Q: What surface of the target does this binder cover?

A: The target is the BRCT domain of DNA ligase from Xylella fastidiosa. The binder, a helical miniprotein of 94 residues, covers a patch of strand, loops and helices bearing several basic side chains. All structures and outcomes here are computed predictions, not assay measurements.

Q: The target sequence is: AHTAPLNGQSVVLTGKLASLTREAAATRLEMLGAKIVGSVSKKTSFLVAGEDPGSKLDKAHALHVDIWDEARLLAFLGQYSAQ

The starting binder is: HSEKEIIQEAKYEVSDFVDQLINDPNFDNKSDKEIEKLIEEFIKKNKIPVRILDKLYDFLKYILRKDKGYSKKEKRRLRRVIRVFKKLIKKLKQ

Folding the sequences together gives this model.
Amino acid sequence: AHTAPLNGQSVVLTGKLASLTREAAATRLEMLGAKIVGSVSKKTSFLVAGEDPGSKLDKAHALHVDIWDEARLLAFLGQYSAQ
Amino acid sequence: HSEKEIIQEAKYEVSDFVDQLINDPNFDNKSDKEIEKLIEEFIKKNKIPVRILDKLYDFLKYILRKDKGYSKKEKRRLRRVIRVFKKLIKKLKQ
């Protein structure tokens, strides 16, 4: 066993996802140790952007916060669901 | 489908909506009536049930208090949006 893969990381979800609800994504990320936060800051580890490019995405760009698309999210989650 | 799932998705929608609204360069020029109209349009567009609006109001107050990512300007604007939202909820429940 090892430390949860997202322990200590904060994540923002914005925009609708095609493959799962944001609630389901948040639950999966929280199970992996993430803290789901509402606003983007310099301390945000990454932002998951769905289909709605809004001000949270703009802020992530401005603050140089790592941005994941849905495909990257699903690939990441897939590493842990098969376990 | 479940009431919990409806509420949680609505929380994501309202979070995105309020951030878009409070970061509008013209926000400070909007009247409370204009802000109210935008909130009404948001509720209608997202088909948000009246019965969960109080939970969204509570959620917005929570993020104002707890979320560290808002600047002083954003907090001031969000506080105003929350006040207008509460007044609108009272109107819609009458």
């Amino acid at each position: 066993a090892h430390t949860a893969p997202l322990n200590g990381q904060s994540v923002v979800l914005t925009g609708k996802l095609a493959s799962l609800t944001r609630e389901a994504a948040a639950t999966r990320l929280e199970m992996l140790g993430a803290k789901i936060v509402g606003s983007v800051s310099k301390k945000t580890s990454f932002l998951v952007a769905g289909e709605d490019p809004g001000s949270k995405l703009d802020k992530a760009h401005a603050l140089h916060v790592d941005i994941w698309d849905e495909a990257r999210l699903l690939a990441f989650l897939g590493q842990y669901s098969a376990q | 489908h479940s009431e919990k799932e409806i509420i949680q998705e609505a929380k994501y929608e309202v979070s995105d909506f309020v951030d878009q609204l409070i970061n509008d360069p013209n926000f400070d020029n909007k009247s409370d009536k204009e802000i109210e109209k935008l909130i009404e349009e948001f509720i209608k567009k997202n088909k948000i049930p009246v019965r969960i609006l109080d939970k969204l109001y509570d959620f917005l107050k929570y993020i104002l208090r707890k979320d560290k990512g808002y600047s002083k300007k954003e907090k001031r604007r969000l506080r105003r949006v929350i006040r207008v939202f509460k007044k609108l909820i009272k109107k819609l429940k009458q």

Swaps are always in the binder, beginning with D16L/E74F. D16, in helix 1, hydrogen-bonds to target T14 and G15 and forms salt bridges with target R22 and K56. E74, in helix 4, pairs with target K59. Would the complex be more or less stable?

A: Far less stable, by prediction. No reliable pose emerges. Replacing acids with hydrophobic groups probably leaves the target's charges without partners, though the two swaps' effects cannot be separated.

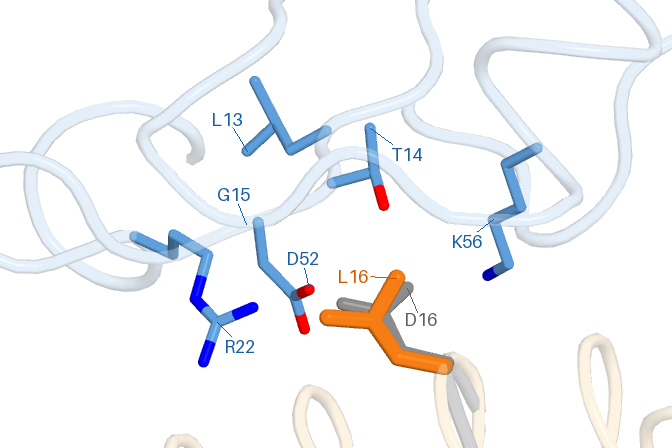
D16L is laid onto the earlier pose near target T14, G15, R22 and K56, with the old side chain gray, the new one orange and target residues blue. Here and below, any dashes link polar atoms that lie close in one sampled model; the text follows the consensus of the predictions, so the two can differ.

Q: Binder E9, in helix 1, forms a salt bridge with target R22 and hydrogen-bonds to the backbone of target R22 and E23. Does the E9A mutant bind more tightly than the start?

A: No, it is predicted to bind far less tightly, with no settled placement. A methyl group can make neither interaction, and this design seems to depend on that attachment.

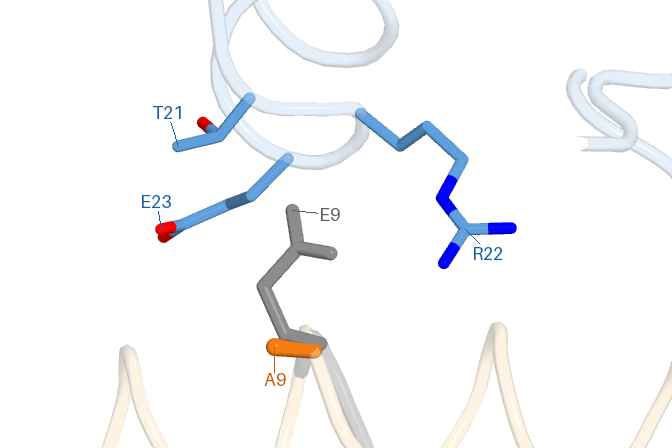
E9A is overlaid on the earlier pose beside target T21, R22 and E23.

Q: Binder Y12, in helix 1, rests against target L13 and R22. Does Y12F make the binder less effective?

A: No, more effective in the prediction, and this becomes the working design. F12 touches the same residues, while binder E9 loses its hydrogen bond to target E23. A ring without a hydroxyl may better suit the leucine and the arginine's hydrocarbon stem.

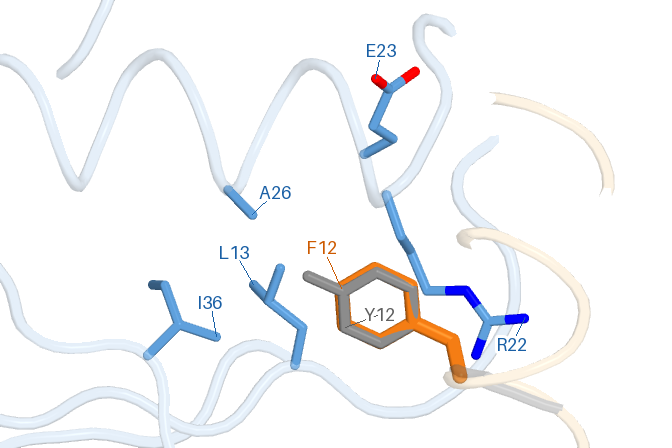
Y12F is shown with target L13, R22 and I36.

Q: F12Y/D28E/K30L alters that ring and two loop residues with no lasting target contact. Does it weaken or strengthen the association?

A: It weakens the modelled association. Y12 still meets target L13 and R22, binder E9 regains its lost hydrogen bond, and the loop residues stay uninvolved. The returning hydroxyl is the likeliest cause, given Y12F alone.

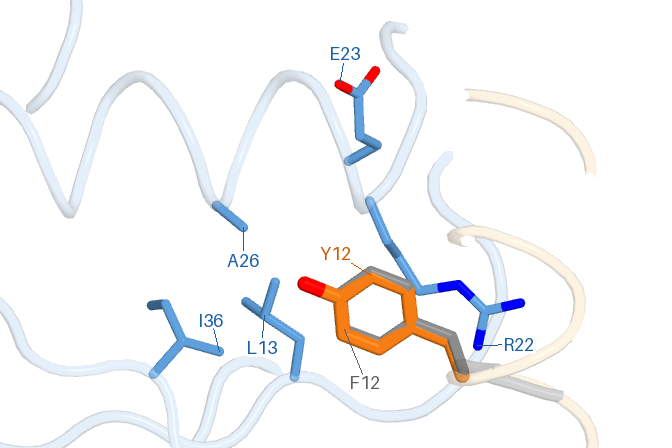
F12Y is shown with target L13, R22 and I36.

Q: Binder E9 retains its salt bridge to target R22 in the working design. Is E9Q harmful or helpful to the complex?

A: Very harmful, as computed, leaving no dependable pose. Glutamine is similar in size but neutral, which suggests that the charge matters in this setting.

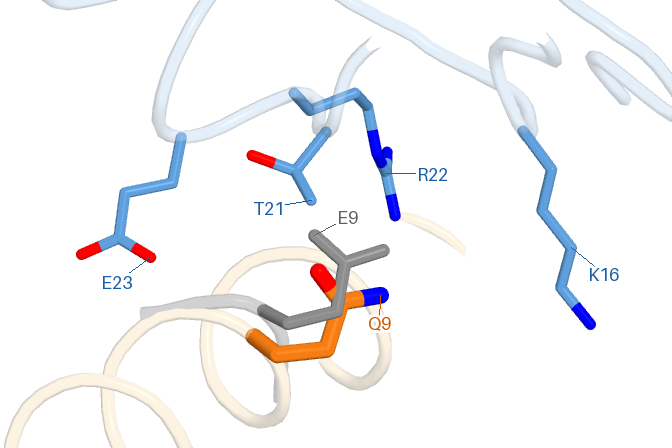
E9Q is shown near target K16, T21, R22 and E23.

Q: Along helix 1, F12 touches target L13 and R22, S15 hydrogen-bonds to target K56, and Q20 to target S55. Which way does affinity move with F12Y/S15D/Q20N?

A: Predicted affinity moves sharply downward. Y12 adds contact with target E23, D15 forms a salt bridge with target K56, and N20 bonds to target S55, but binder D67 loses its hold on target S39. That loss and the restored hydroxyl may outweigh the gains.

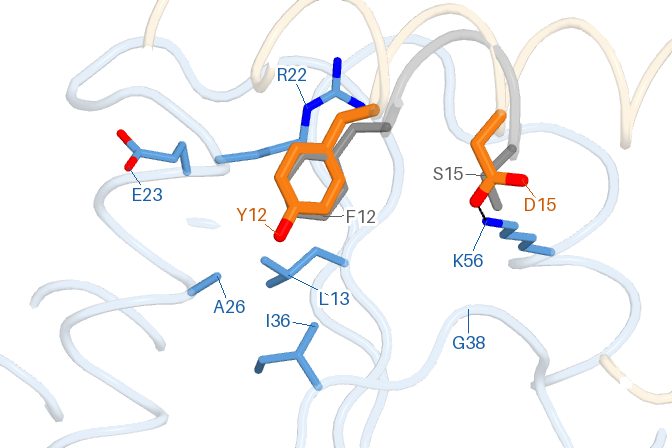
F12Y and S15D are shown with target L13, R22, E23, G38 and K56.

Q: E9F/D16E/D67T changes two acids paired with target R22, plus the loop residue bonded to target S39. Would the complex be more or less stable?

A: Much less stable, according to the prediction, and its geometry is uncertain. Two charges disappear, and the longer acid at binder position 16 may fit poorly, but no single swap can be blamed.

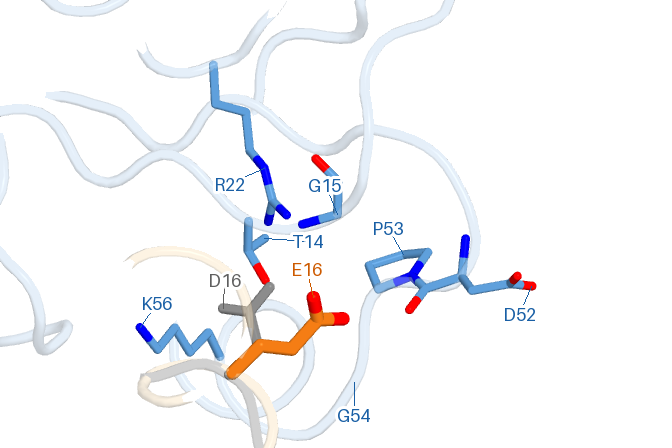
D16E is placed on the earlier pose among target T14, G15, R22 and K56.

Q: Binder E9 pairs with target R22, binder E13 with target K16 and R22, and binder E74 with target K59. Does E9D/E13N/E74R bind more tightly than the working design?

A: No, far less tightly is the prediction, with no convincing pose. Shortening one acid, neutralizing another and reversing a third probably spoils the match to this basic surface.

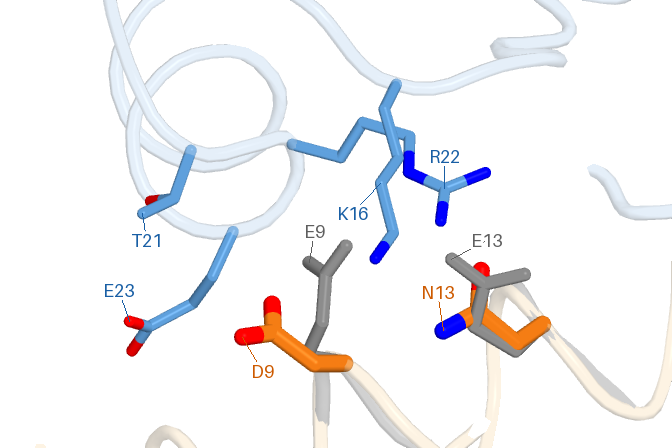
E13N and E9D are overlaid on the earlier pose near target K16, R22 and E23.

Q: E13F/D19I/Y70F changes E13 again, along with D19, which pairs with target K56 and bonds through its backbone to target S55, and loop residue Y70, which leans on target S39. Is the binder less effective?

A: Yes, it is expected to be far less effective. Its new contacts cannot be assigned, but losing two salt-bridging acids is a plausible cause.

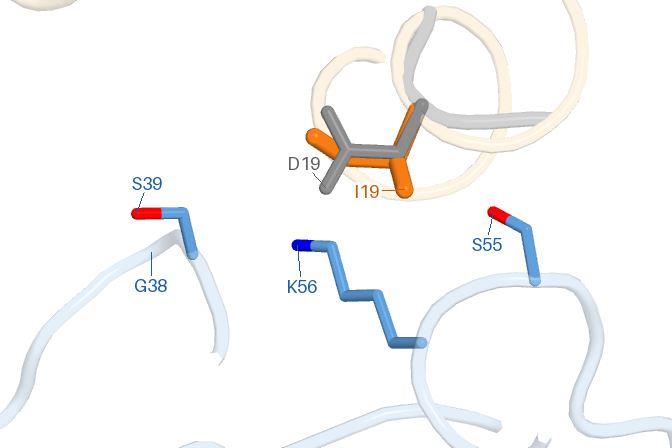
D19I is laid onto the earlier pose near target S39, S55 and K56.

Q: Does E13K alone, replacing the acid that bridges target K16 and R22, weaken or strengthen the association?

A: It greatly weakens the computed association. K13 only grazes target R22, and both salt bridges are gone. The target's positive side chains probably repel the lysine.

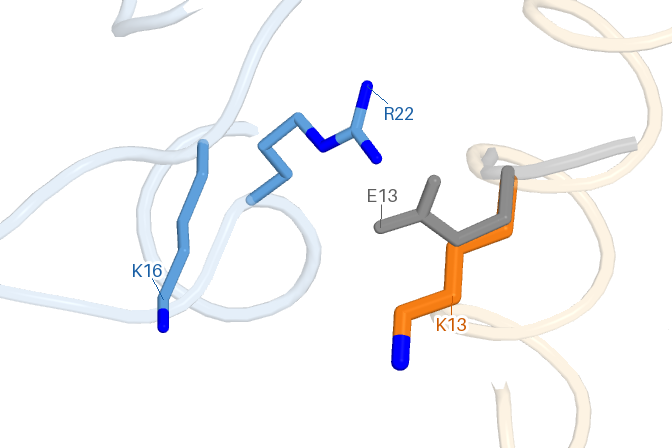
E13K is shown with target K16 and R22.

Q: Binder Q20 hydrogen-bonds with target S55, and binder D67 with target S39. Is Q20D/D67E harmful or helpful?

A: Helpful, by prediction, and both swaps join Y12F in the working design. D20 adds a hydrogen bond to the side chain of target S55. E67 keeps the bond to the target S39 side chain and moves its backbone bond to target G38. A compact acceptor at one site and longer reach at the other may each contribute.

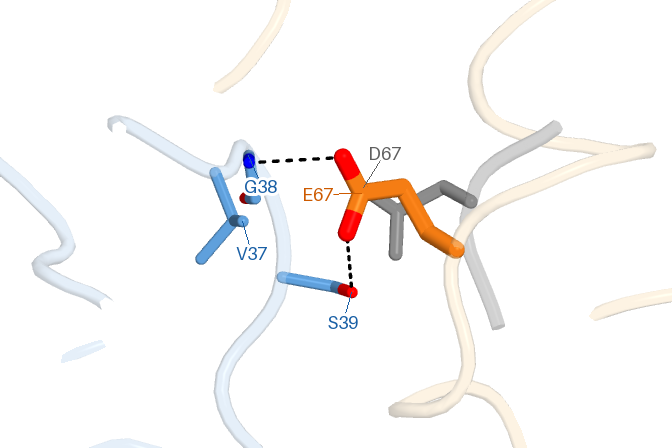
D67E is shown beside target V37, G38 and S39.

Q: Binder F12 now lies against target L13, R22 and I36, binder D16 keeps its polar network, and binder N23 touches target S55. Where does affinity go with F12V/D16E/N23H?

A: Steeply downward in the prediction, with no trustworthy pose. Valine may cover too little of the hydrophobic patch, and glutamate may overshoot the aspartate's partners, though neither is tested alone.

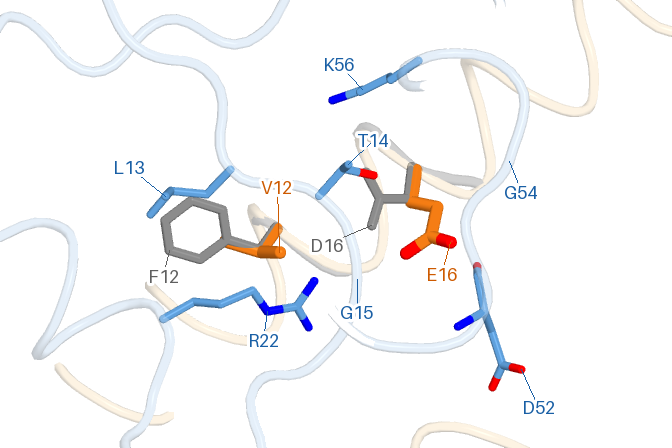
D16E and F12V are set on the earlier pose near target L13, T14, R22 and K56.

Q: Binder E9 holds target R22 and E23, binder D19 pairs with target K56, and the backbone of loop residue G69 bonds to target S39 and K59. Would E9K/D19N/G69R make the complex more or less stable?

A: Far less stable, as modelled, and without a clear placement. Each swap makes the binder more positive, which probably disfavors a basic patch. Arginine may also crowd the glycine's site.

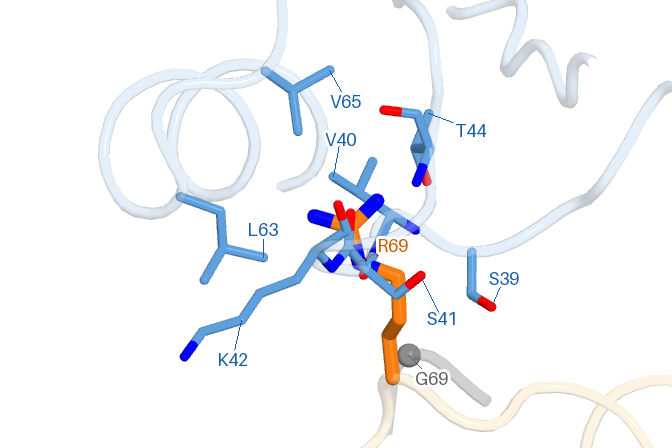
G69R is overlaid on the earlier pose near target S39, V40, S41 and K42.

Q: E9A/S15Y removes the same E9 contacts and replaces a serine bonded to target G38 and K56. Does it bind more tightly than the working design?

A: No, predicted binding is far looser, and no pose is well defined. E9A is already damaging in the starting design, and tyrosine may be too bulky for the serine's place.

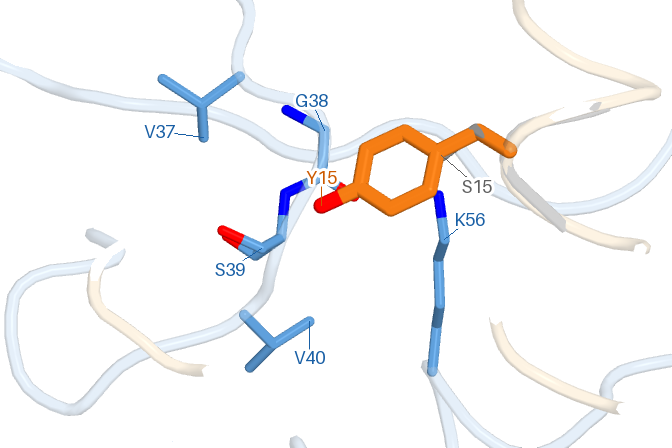
S15Y is laid onto the earlier pose near target G38, S39 and K56.

Q: In K4Y/E9Q/K93Q, only E9 starts with steady contacts, to target R22 and E23. K4 lies in helix 1 and K93 in helix 4. Is this binder less effective?

A: No, it is predicted to be more effective, and it becomes the working design. Y4 lies against target E23, Q9 just brushes target T21 and R22, and Q93 makes no steady contact. Since E9Q alone is very harmful in an earlier design, its effect appears to depend on context. The new tyrosine contact, or the earlier Q20D/D67E, may make the salt bridge dispensable.

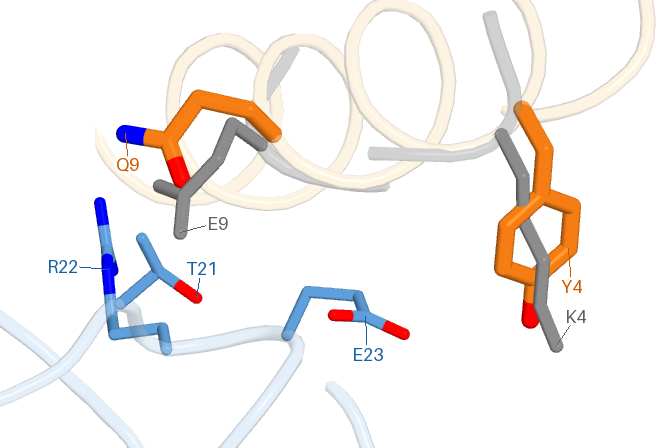
E9Q and K4Y are shown with target T21, R22 and E23.

Q: Binder E40, in helix 2, and K61, in helix 3, have no persistent target contact. Does E40D/K61E weaken or strengthen the association?

A: Neither, with predicted binding about the same, so the working design stays. The new side chains do not engage the target either, which probably explains it.

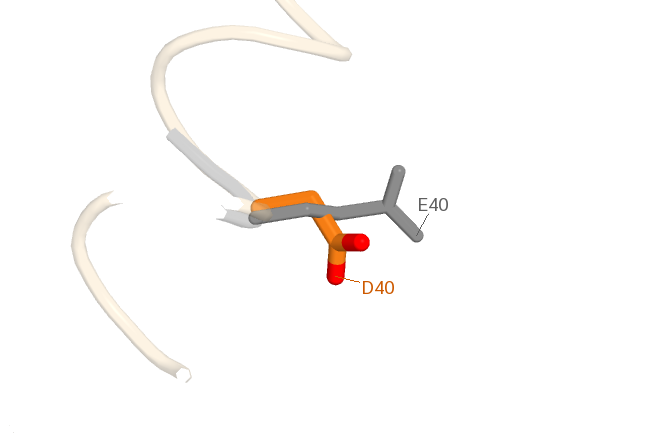
E40D is shown with no target residue near enough to draw.

Q: Binder E67 nestles against target G38 and S39 and hydrogen-bonds to both. Is E67G harmful or helpful?

A: Harmful, in the prediction. G67 hardly reaches target S39, and binder G69 loses its bond to that serine, although binder S15 gains one to target G38. The glutamate probably helps hold the two loops together.

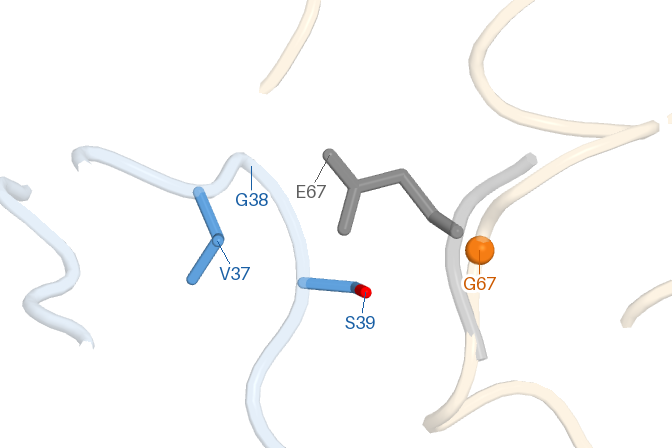
E67G is shown beside target V37, G38 and S39.

Q: Which design is best overall?

A: The one carrying K4Y/E9Q/Y12F/Q20D/D67E/K93Q, predicted to bind far better than the start, with a confidently modelled interface. Its sequence is: HSEYEIIQQAKFEVSDFVDDLINDPNFDNKSDKEIEKLIEEFIKKNKIPVRILDKLYDFLKYILRKEKGYSKKEKRRLRRVIRVFKKLIKKLQQ

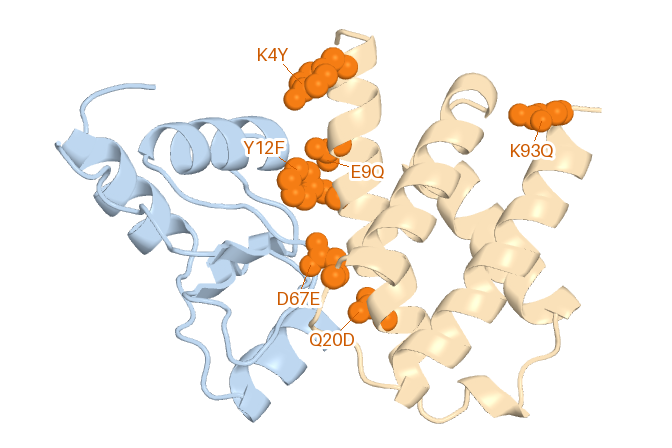
The final complex is shown with the target pale blue, the binder pale orange and side chains that differ from the start as orange spheres.

Q: What does this target want from a binder?

A: The predictions favor an acidic face on helix 1: E13 for target K16 and R22, D16 for target T14, G15, R22 and K56, and D19 for target K56. Binder E74 adds a pairing with target K59. Of these four, only E13 is changed in isolation.

They also favor phenylalanine over tyrosine at binder position 12, against target L13, R22 and I36, and hydrogen-bond acceptors at binder positions 20 and 67, with aspartate facing target S55 and glutamate facing target G38 and S39. The best design keeps a small serine at position 15 and glycine at 69, and puts tyrosine at 4 against target E23.

The predictions argue against a positive charge at binder position 13, stripping the side chain from 67, and trading the interface acids for hydrophobic groups. Losing the acid at position 9 is tolerated only in the design that also carries Y4, D20, E67 and Q93.